User: How does a nanobody grip a site that mixes greasy side chains, acidic groups and exposed backbone? The target is a GNAT family acetyltransferase from Alloprevotella.

Target: MLSIQTTDDGKTGAFKLLIDNEEVGIMEFHWENPDVFVITHTEVSPEHKGEGLGKELLAAAVDYARQKGKKIRPRCSFVELYFTRYAEQYKDVAI

Starting nanobody: EVQLVESGGGLVQPGGSLTLSCAASGFTFSTYNMAWYRQAPGKKRELVAGVFVTGATYYMDSVKGRFTISRDNAKNSVYLQMNSLRAEDTAVYYCAAMPPTVTSEDEAYWGQGTLVTVSS

Predicted complex (target, then binder):
């Protein structure tokens, strides 16, 4: 299995990257209010660092925000970097 | 009807190369993650390599640097270039298509497999 699993209980959630049913990456968030969720942690297994898997997690988070018409507040270094470096690409969802 | 049809398997010497192909039909190929799995006799099926919708790739540790996965959305095809083949690479290789996000109701599509034999 090569997919993202999304969990969201209305207060906290995560995007989990699954490879062969093993979680190899995670991006955790919580809702600051009904319109904004805060990404607080991004982690990829050491064996898979440098393989672009963090971008898969970010793509899932951005798609989730776009589908719901919501905004993302970055509070982890990975997402802060991407929202700064590629600001035009993410301007519709970045706070 | 979804079809995934693997080809390119065969008998090869250690150190040799093969290219596996998988032709897909019956679904929107460009919206699925694609992967190659393998299963040796008496062993569990294992993920060998994958290519995401975004183009990112994954490889199991034992094949990194030897195998290359690629996809061609115009031809609805995924490929596995296998170089520096070893006896332990002997297996039936399966093509799989997976939805990029999963719920409990989502299922993968599987091909019937192509046999790769590396004789030592």
């Amino acid at each position: 299995m090569l997919s993202i699993q999304t969990t969201d209980d209305g207060k906290t959630g995560a995007f989990k990257l699954l490879i062969d049913n093993e979680e190899v990456g995670i991006m955790e968030f919580h809702w600051e209010n009904p319109d904004v969720f805060v990404i607080t942690h991004t982690e990829v297994s050491p064996e898979h660092k440098g393989e672009g898997l963090g971008k898969e997690l970010l793509a899932a988070a951005v798609d989730y925000a776009r589908q719901k018409g919501k905004k993302i507040r970055p509070r982890c270094s990975f997402v802060e970097l991407y929202f700064t470096r590629y600001a035009e690409q993410y301007k519709d969802v970045a706070i | 009807e979804v079809q995934l049809v693997e080809s390119g398997g065969g008998l090869v010497q250690p150190g040799g190369s093969l290219t596996l192909s998988c032709a897909a039909s019956g679904f929107t190929f460009s919206t699925y993650n694609m992967a190659w799995y393998r299963q040796a006799p008496g062993k569990k099926r294992e993920l060998v390599a994958g290519v995401f919708v975004t183009g990112a790739t994954y490889y199991m540790d034992s094949v990194k640097g030897r195998f290359t996965i690629s996809r061609d959305n115009a031809k609805n095809s995924v490929y596995l270039q296998m170089n520096s083949l070893r006896a332990e690479d002997t297996a039936v290789y399966y093509c799989a298509a997976m939805p990029p996000t999963v719920t409990s109701e989502d299922e993968a599509y599987w091909g019937q497999g192509t046999l790769v034999t590396v004789s030592s």

Advisor: It must cover nonpolar surface while leaving polar groups with partners or access to water. All structures and outcomes here are computed rather than measured, so real binding may differ.

User: The first variant changes binder methionine 98 to leucine and valine 102 to leucine. Met98 touches target Met1 and Leu2; Val102 touches target Met1, Ser3 and Gln5 and pairs backbones with Ile4. Does this help or harm?

Advisor: It harms predicted binding, so the start remains the running best. No reliable pose emerges to show which mutation is responsible.

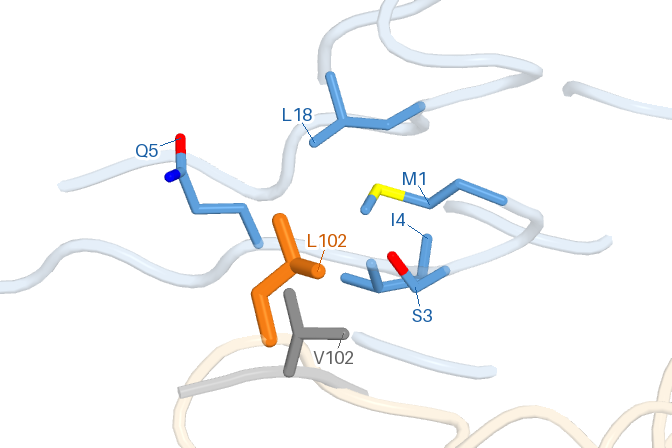
Valine 102 to leucine (old side chain gray, new orange), with target Met1, Ser3, Ile4 and Gln5 in blue. Dashes in these pictures mark polar contacts in a single prediction; the text follows the consensus of the predictions, so the two can differ.

User: Is valine 53 to alanine with threonine 54 to valine harmful or helpful? Val53 has no steady contact, while Thr54 touches and hydrogen-bonds to target Glu56.

Advisor: Very helpful, the model predicts, and this becomes the running best. Ala53 grazes Glu56, Val54 rests against it, and the backbones of binder Val54 and Gly55 hydrogen-bond to it. Backbone NH groups may cradle the carboxylate well enough to outweigh losses elsewhere, including a salt bridge to target Glu51.

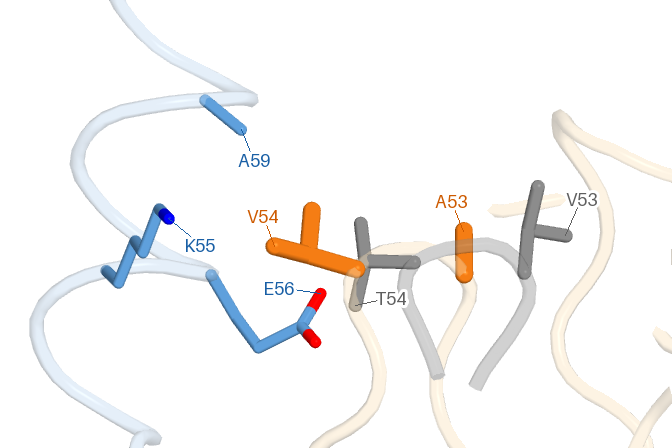
Valine 53 to alanine and threonine 54 to valine, with target Lys55, Glu56 and Ala59.

User: Binder Phe52 contacts target Leu2, Leu17, Ile19, Leu53 and Glu56. With phenylalanine 52 to methionine and glycine 55 to asparagine, does the nanobody hold on as well?

Advisor: No, its predicted hold is far weaker, with no dependable pose. Methionine may fill that hydrophobic patch poorly, or asparagine may disturb the loop around Glu56.

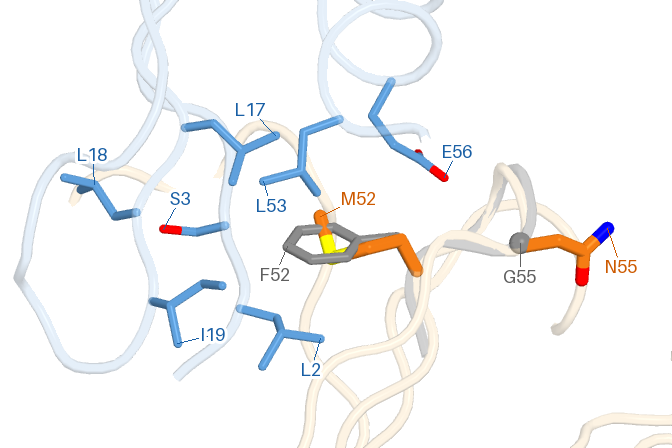
Phenylalanine 52 to methionine and glycine 55 to asparagine, overlaid on the earlier pose beside target Leu2, Leu17 and Glu56.

User: Does threonine 57 to isoleucine with proline 100 to arginine damage the interface? Thr57 grazes target Glu51, and Pro100 pairs backbones with target Ile4.

Advisor: No, predicted binding holds about level, and the running best stays. Both contacts persist, and Arg100 reaches target Ala59 and forms a salt bridge with Asp63. Lost packing against target Met1 and Leu2 may offset the gains.

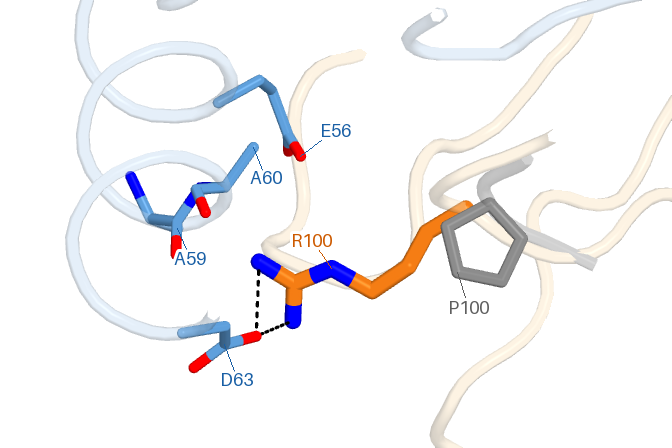
Proline 100 to arginine, with target Ala59 and Asp63.

User: Is threonine 101 to phenylalanine with serine 104 to alanine deleterious? Thr101 brushes target Ile4 and Gln5, and Ser104 brushes target Met1.

Advisor: Yes, it is predicted to be deleterious. Phe101 lies against target Ile4 and Ala60, but Ala104 has no steady partner, and binder Val102 loses contacts with target Met1, Ser3 and Gln5. The ring may displace its own loop.

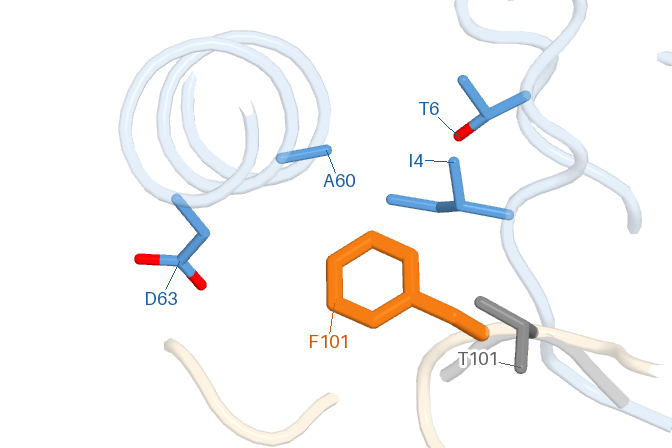
Threonine 101 to phenylalanine, with target Ile4 and Ala60.

User: What happens with tyrosine 58 to arginine and glutamate 105 to proline? Tyr58 leans on target Ile19 and His48, and Glu105 on target Met1.

Advisor: Predicted binding deteriorates sharply, and the pose is uncertain. Losing aromatic packing or constraining the backbone with proline could each explain it.

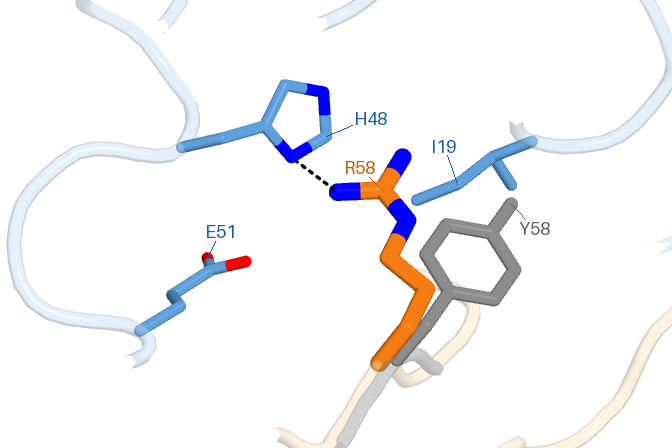
Tyrosine 58 to arginine, with target Ile19, His48 and Glu51.

User: Binder Phe52 covers the hydrophobic patch, and Gly55 bonds to target Glu56. Does phenylalanine 52 to leucine with glycine 55 to tyrosine help or harm?

Advisor: It greatly harms predicted binding, leaving no trustworthy pose. Leucine may cover too little surface, and tyrosine may crowd the loop.

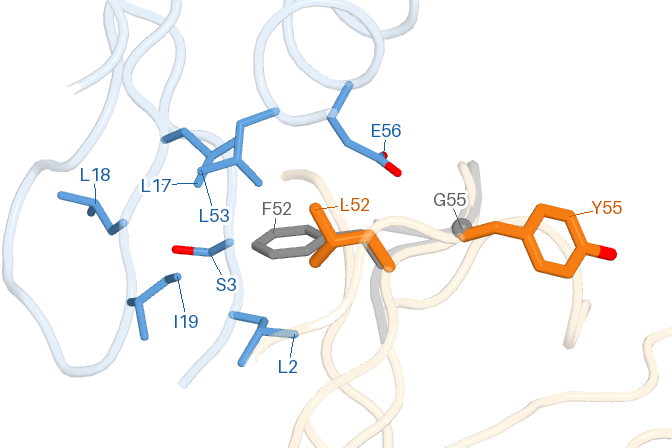
Phenylalanine 52 to leucine and glycine 55 to tyrosine, overlaid on the earlier pose beside target Leu2, Leu53 and Glu56.

User: Is valine 54 to leucine with methionine 98 to leucine harmful or helpful? Val54 contacts target Glu56, and Met98 target Met1 and Leu2.

Advisor: Harmful, by prediction. Leu54 adds target Lys55 and Leu98 keeps methionine's partners, but binder Val102 loses contacts with target Met1, Ser3 and Gln5, which may account for the decline.

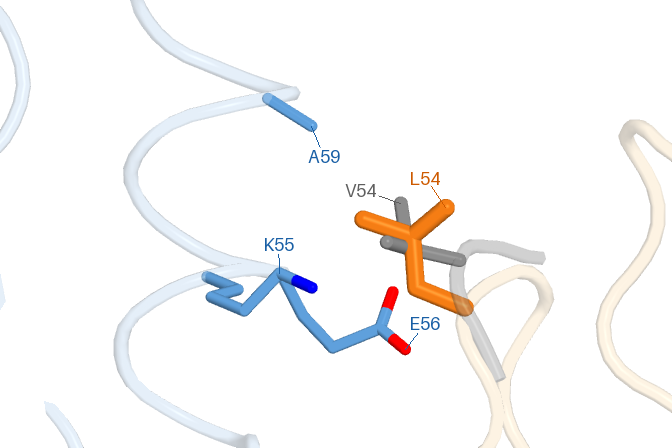
Valine 54 to leucine, with target Lys55, Glu56 and Ala59.

User: From those same residues, take valine 54 to leucine with methionine 98 to histidine. Does that hold on as well?

Advisor: Yes, and even better in the model, making it the running best. Leu54 again reaches target Lys55, and His98 touches target Met1 and Leu2. Binder Pro99 and Val102 regain backbone bonds to target Ser3 and Ile4. Only position 98 differs from the previous variant, so histidine outperforms leucine here, perhaps by seating its loop better along the target strand.

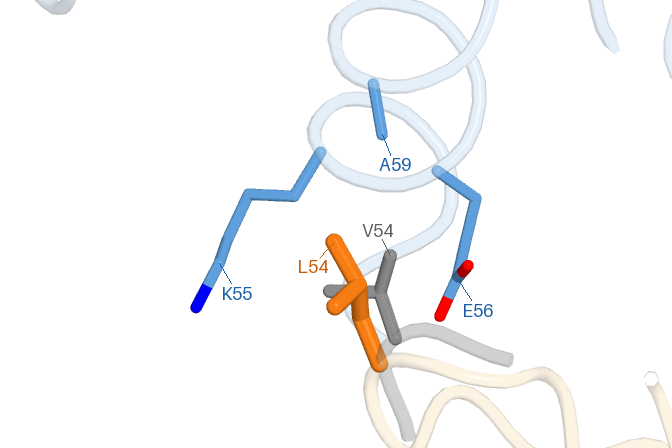
Valine 54 to leucine in this variant, with target Lys55, Glu56 and Ala59.

User: Does glycine 50 to tryptophan with phenylalanine 52 to isoleucine damage the interface? Gly50 just reaches target Leu2, part of the patch under binder Phe52.

Advisor: Yes, binding is expected to suffer badly, and no convincing pose appears. Tryptophan may be too large, while isoleucine may not replace the ring's packing.

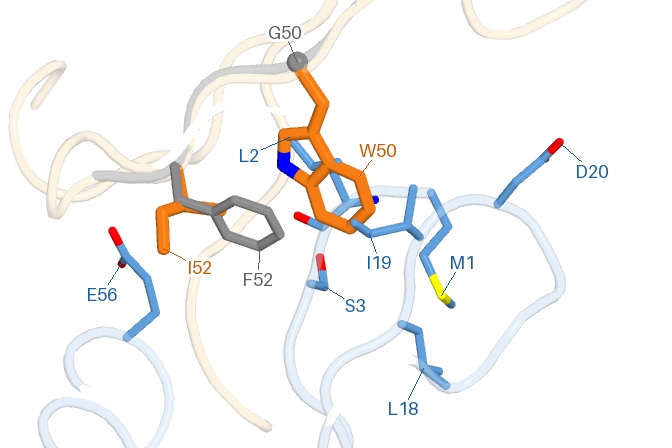
Glycine 50 to tryptophan and phenylalanine 52 to isoleucine, overlaid on the earlier pose beside target Leu2 and Ile19.

User: Is methionine 34 to leucine with glycine 50 to alanine deleterious? Both old residues only graze target Leu2.

Advisor: No, it is predicted to be advantageous and becomes the running best. Leu34 makes no steady contact, and Ala50 still grazes Leu2. Binder Tyr37 takes over from Asn33 in bonding to Leu2's backbone, and binder Ala53 gains a backbone bond to target Glu56. The benefit therefore looks indirect, possibly from repacking within the nanobody.

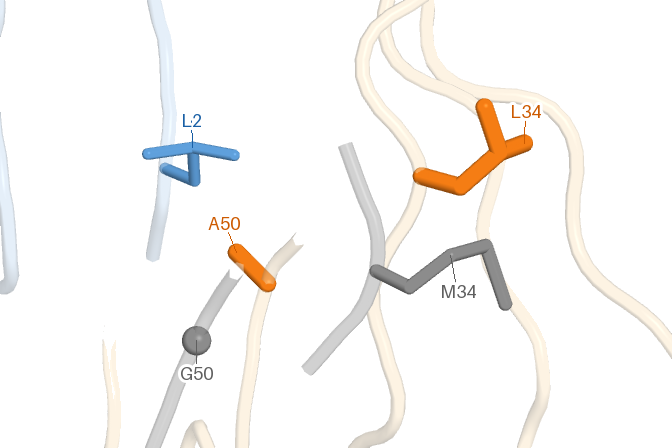
Methionine 34 to leucine and glycine 50 to alanine, with target Leu2.

User: What happens with phenylalanine 52 to histidine and proline 100 to tryptophan? Phe52 still covers the target leucines, and Pro100 now touches target Asp63.

Advisor: Predicted binding deteriorates greatly, without a settled pose. Polar histidine may suit the leucines poorly, or tryptophan may disrupt its loop.

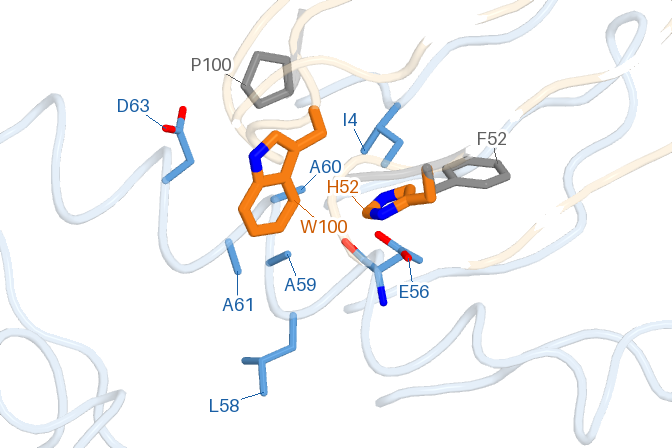
Phenylalanine 52 to histidine and proline 100 to tryptophan, overlaid on the earlier pose beside target Ile4, Glu56 and Asp63.

User: Does leucine 54 to lysine with proline 100 to glutamate help or harm? Leu54 contacts target Lys55, Glu56 and Ala59, and Pro100 meets target Asp63.

Advisor: It harms predicted binding severely. Lys54 keeps the Glu56 and Ala59 contacts but loses target Lys55. Glu100 pairs backbones with target Ile4, yet sits near the acidic Glu56 and Asp63, so charge repulsion is a plausible cause.

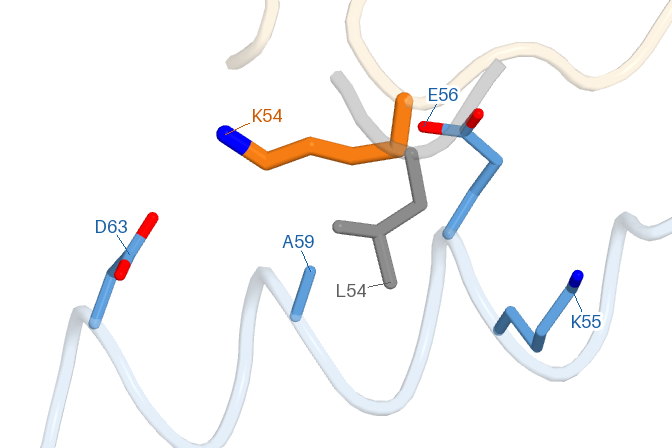
Leucine 54 to lysine, with target Lys55, Glu56, Ala59 and Asp63.

User: Is phenylalanine 52 to leucine with glycine 55 to lysine harmful or helpful? Phe52 touches target Leu2, Leu17, Leu53 and Glu56, and Gly55 bonds to Glu56.

Advisor: Harmful, according to the model. The new lysine preserves the backbone bond, but Leu52 misses target Leu53, and binder Ala56 loses target Gly52. Incomplete coverage of the patch may be the cost.

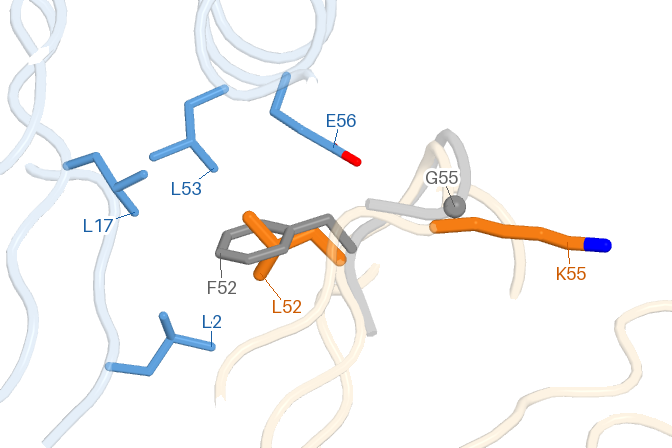
Phenylalanine 52 to leucine and glycine 55 to lysine, with target Leu2, Leu17, Leu53 and Glu56.

User: With threonine 101 to proline and valine 102 to threonine, does it hold on as well? Thr101 touches target Phe15 and Ala60; Val102 touches target Gln5 and pairs backbones with Ile4 and Thr6.

Advisor: No, it is predicted to hold far less well, and in a different pose. Pro101 meets target Val44 and Phe78, and Thr102 meets target Pro46 and Lys49. Proline's rigidity or threonine's polarity may undermine the original strand pairing.

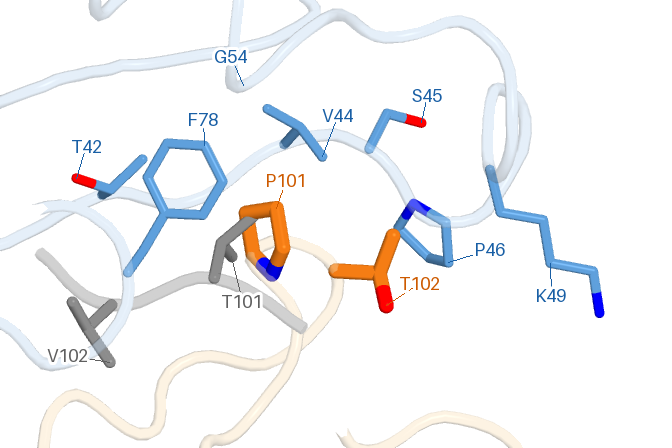
Threonine 101 to proline and valine 102 to threonine, with the earlier binder overlaid on this variant's pose beside target Val44, Pro46 and Phe78.

User: Does leucine 54 to asparagine with tyrosine 58 to phenylalanine damage the interface? Leu54 lies along the target helix around Glu56, and Tyr58 against target Ile19.

Advisor: Yes, predicted binding suffers greatly, with no reliable pose. Losing either leucine's nonpolar surface or tyrosine's hydroxyl could matter.

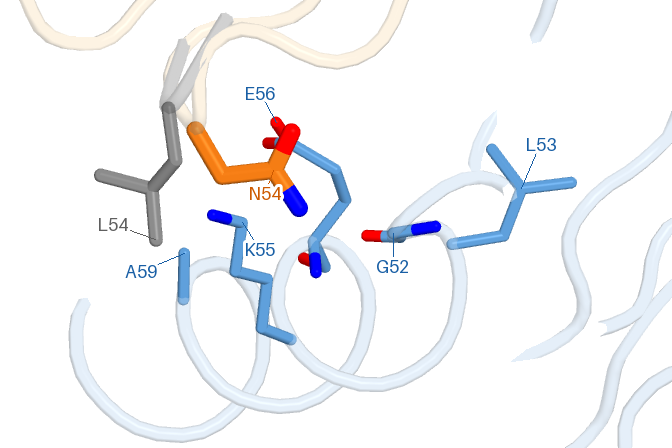
Leucine 54 to asparagine, overlaid on the earlier pose beside target Lys55, Glu56 and Ala59.

User: Which design ranks highest overall?

Advisor: The one carrying Leu34, Ala50, Ala53, Leu54 and His98. Its predicted binding is far better than the start's, and its interface is confidently modelled.

Its sequence: EVQLVESGGGLVQPGGSLTLSCAASGFTFSTYNLAWYRQAPGKKRELVAAVFALGATYYMDSVKGRFTISRDNAKNSVYLQMNSLRAEDTAVYYCAAHPPTVTSEDEAYWGQGTLVTVSS

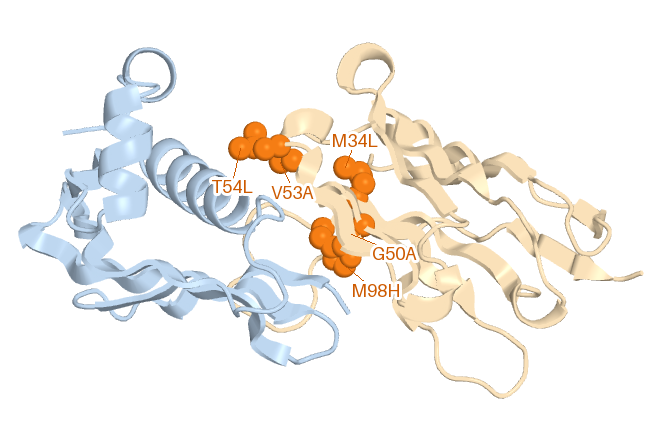
The final complex, with the target pale blue, the binder pale orange and side chains that differ from the start as orange spheres.

User: What does this target want from a binder?

Advisor: The predictions favor binder Phe52 over target Leu2, Leu17 and Leu53, with Tyr58 against target Ile19. They favor a loop of Ala53, nonpolar Leu54, Gly55 and Ala56 whose backbone surrounds target Glu56, and a small residue at binder position 50. Binder Tyr37, His98 and Trp110 hold the target's first two residues, while Thr101 meets target Phe15 and Ala60 and Val102 pairs with the target strand.

They disfavor variants that replace Phe52, put bulk at binder position 50, bring an acid near target Glu56 and Asp63, or disturb the strand pairing. Because the mutations come in pairs, most single-position preferences remain inferences.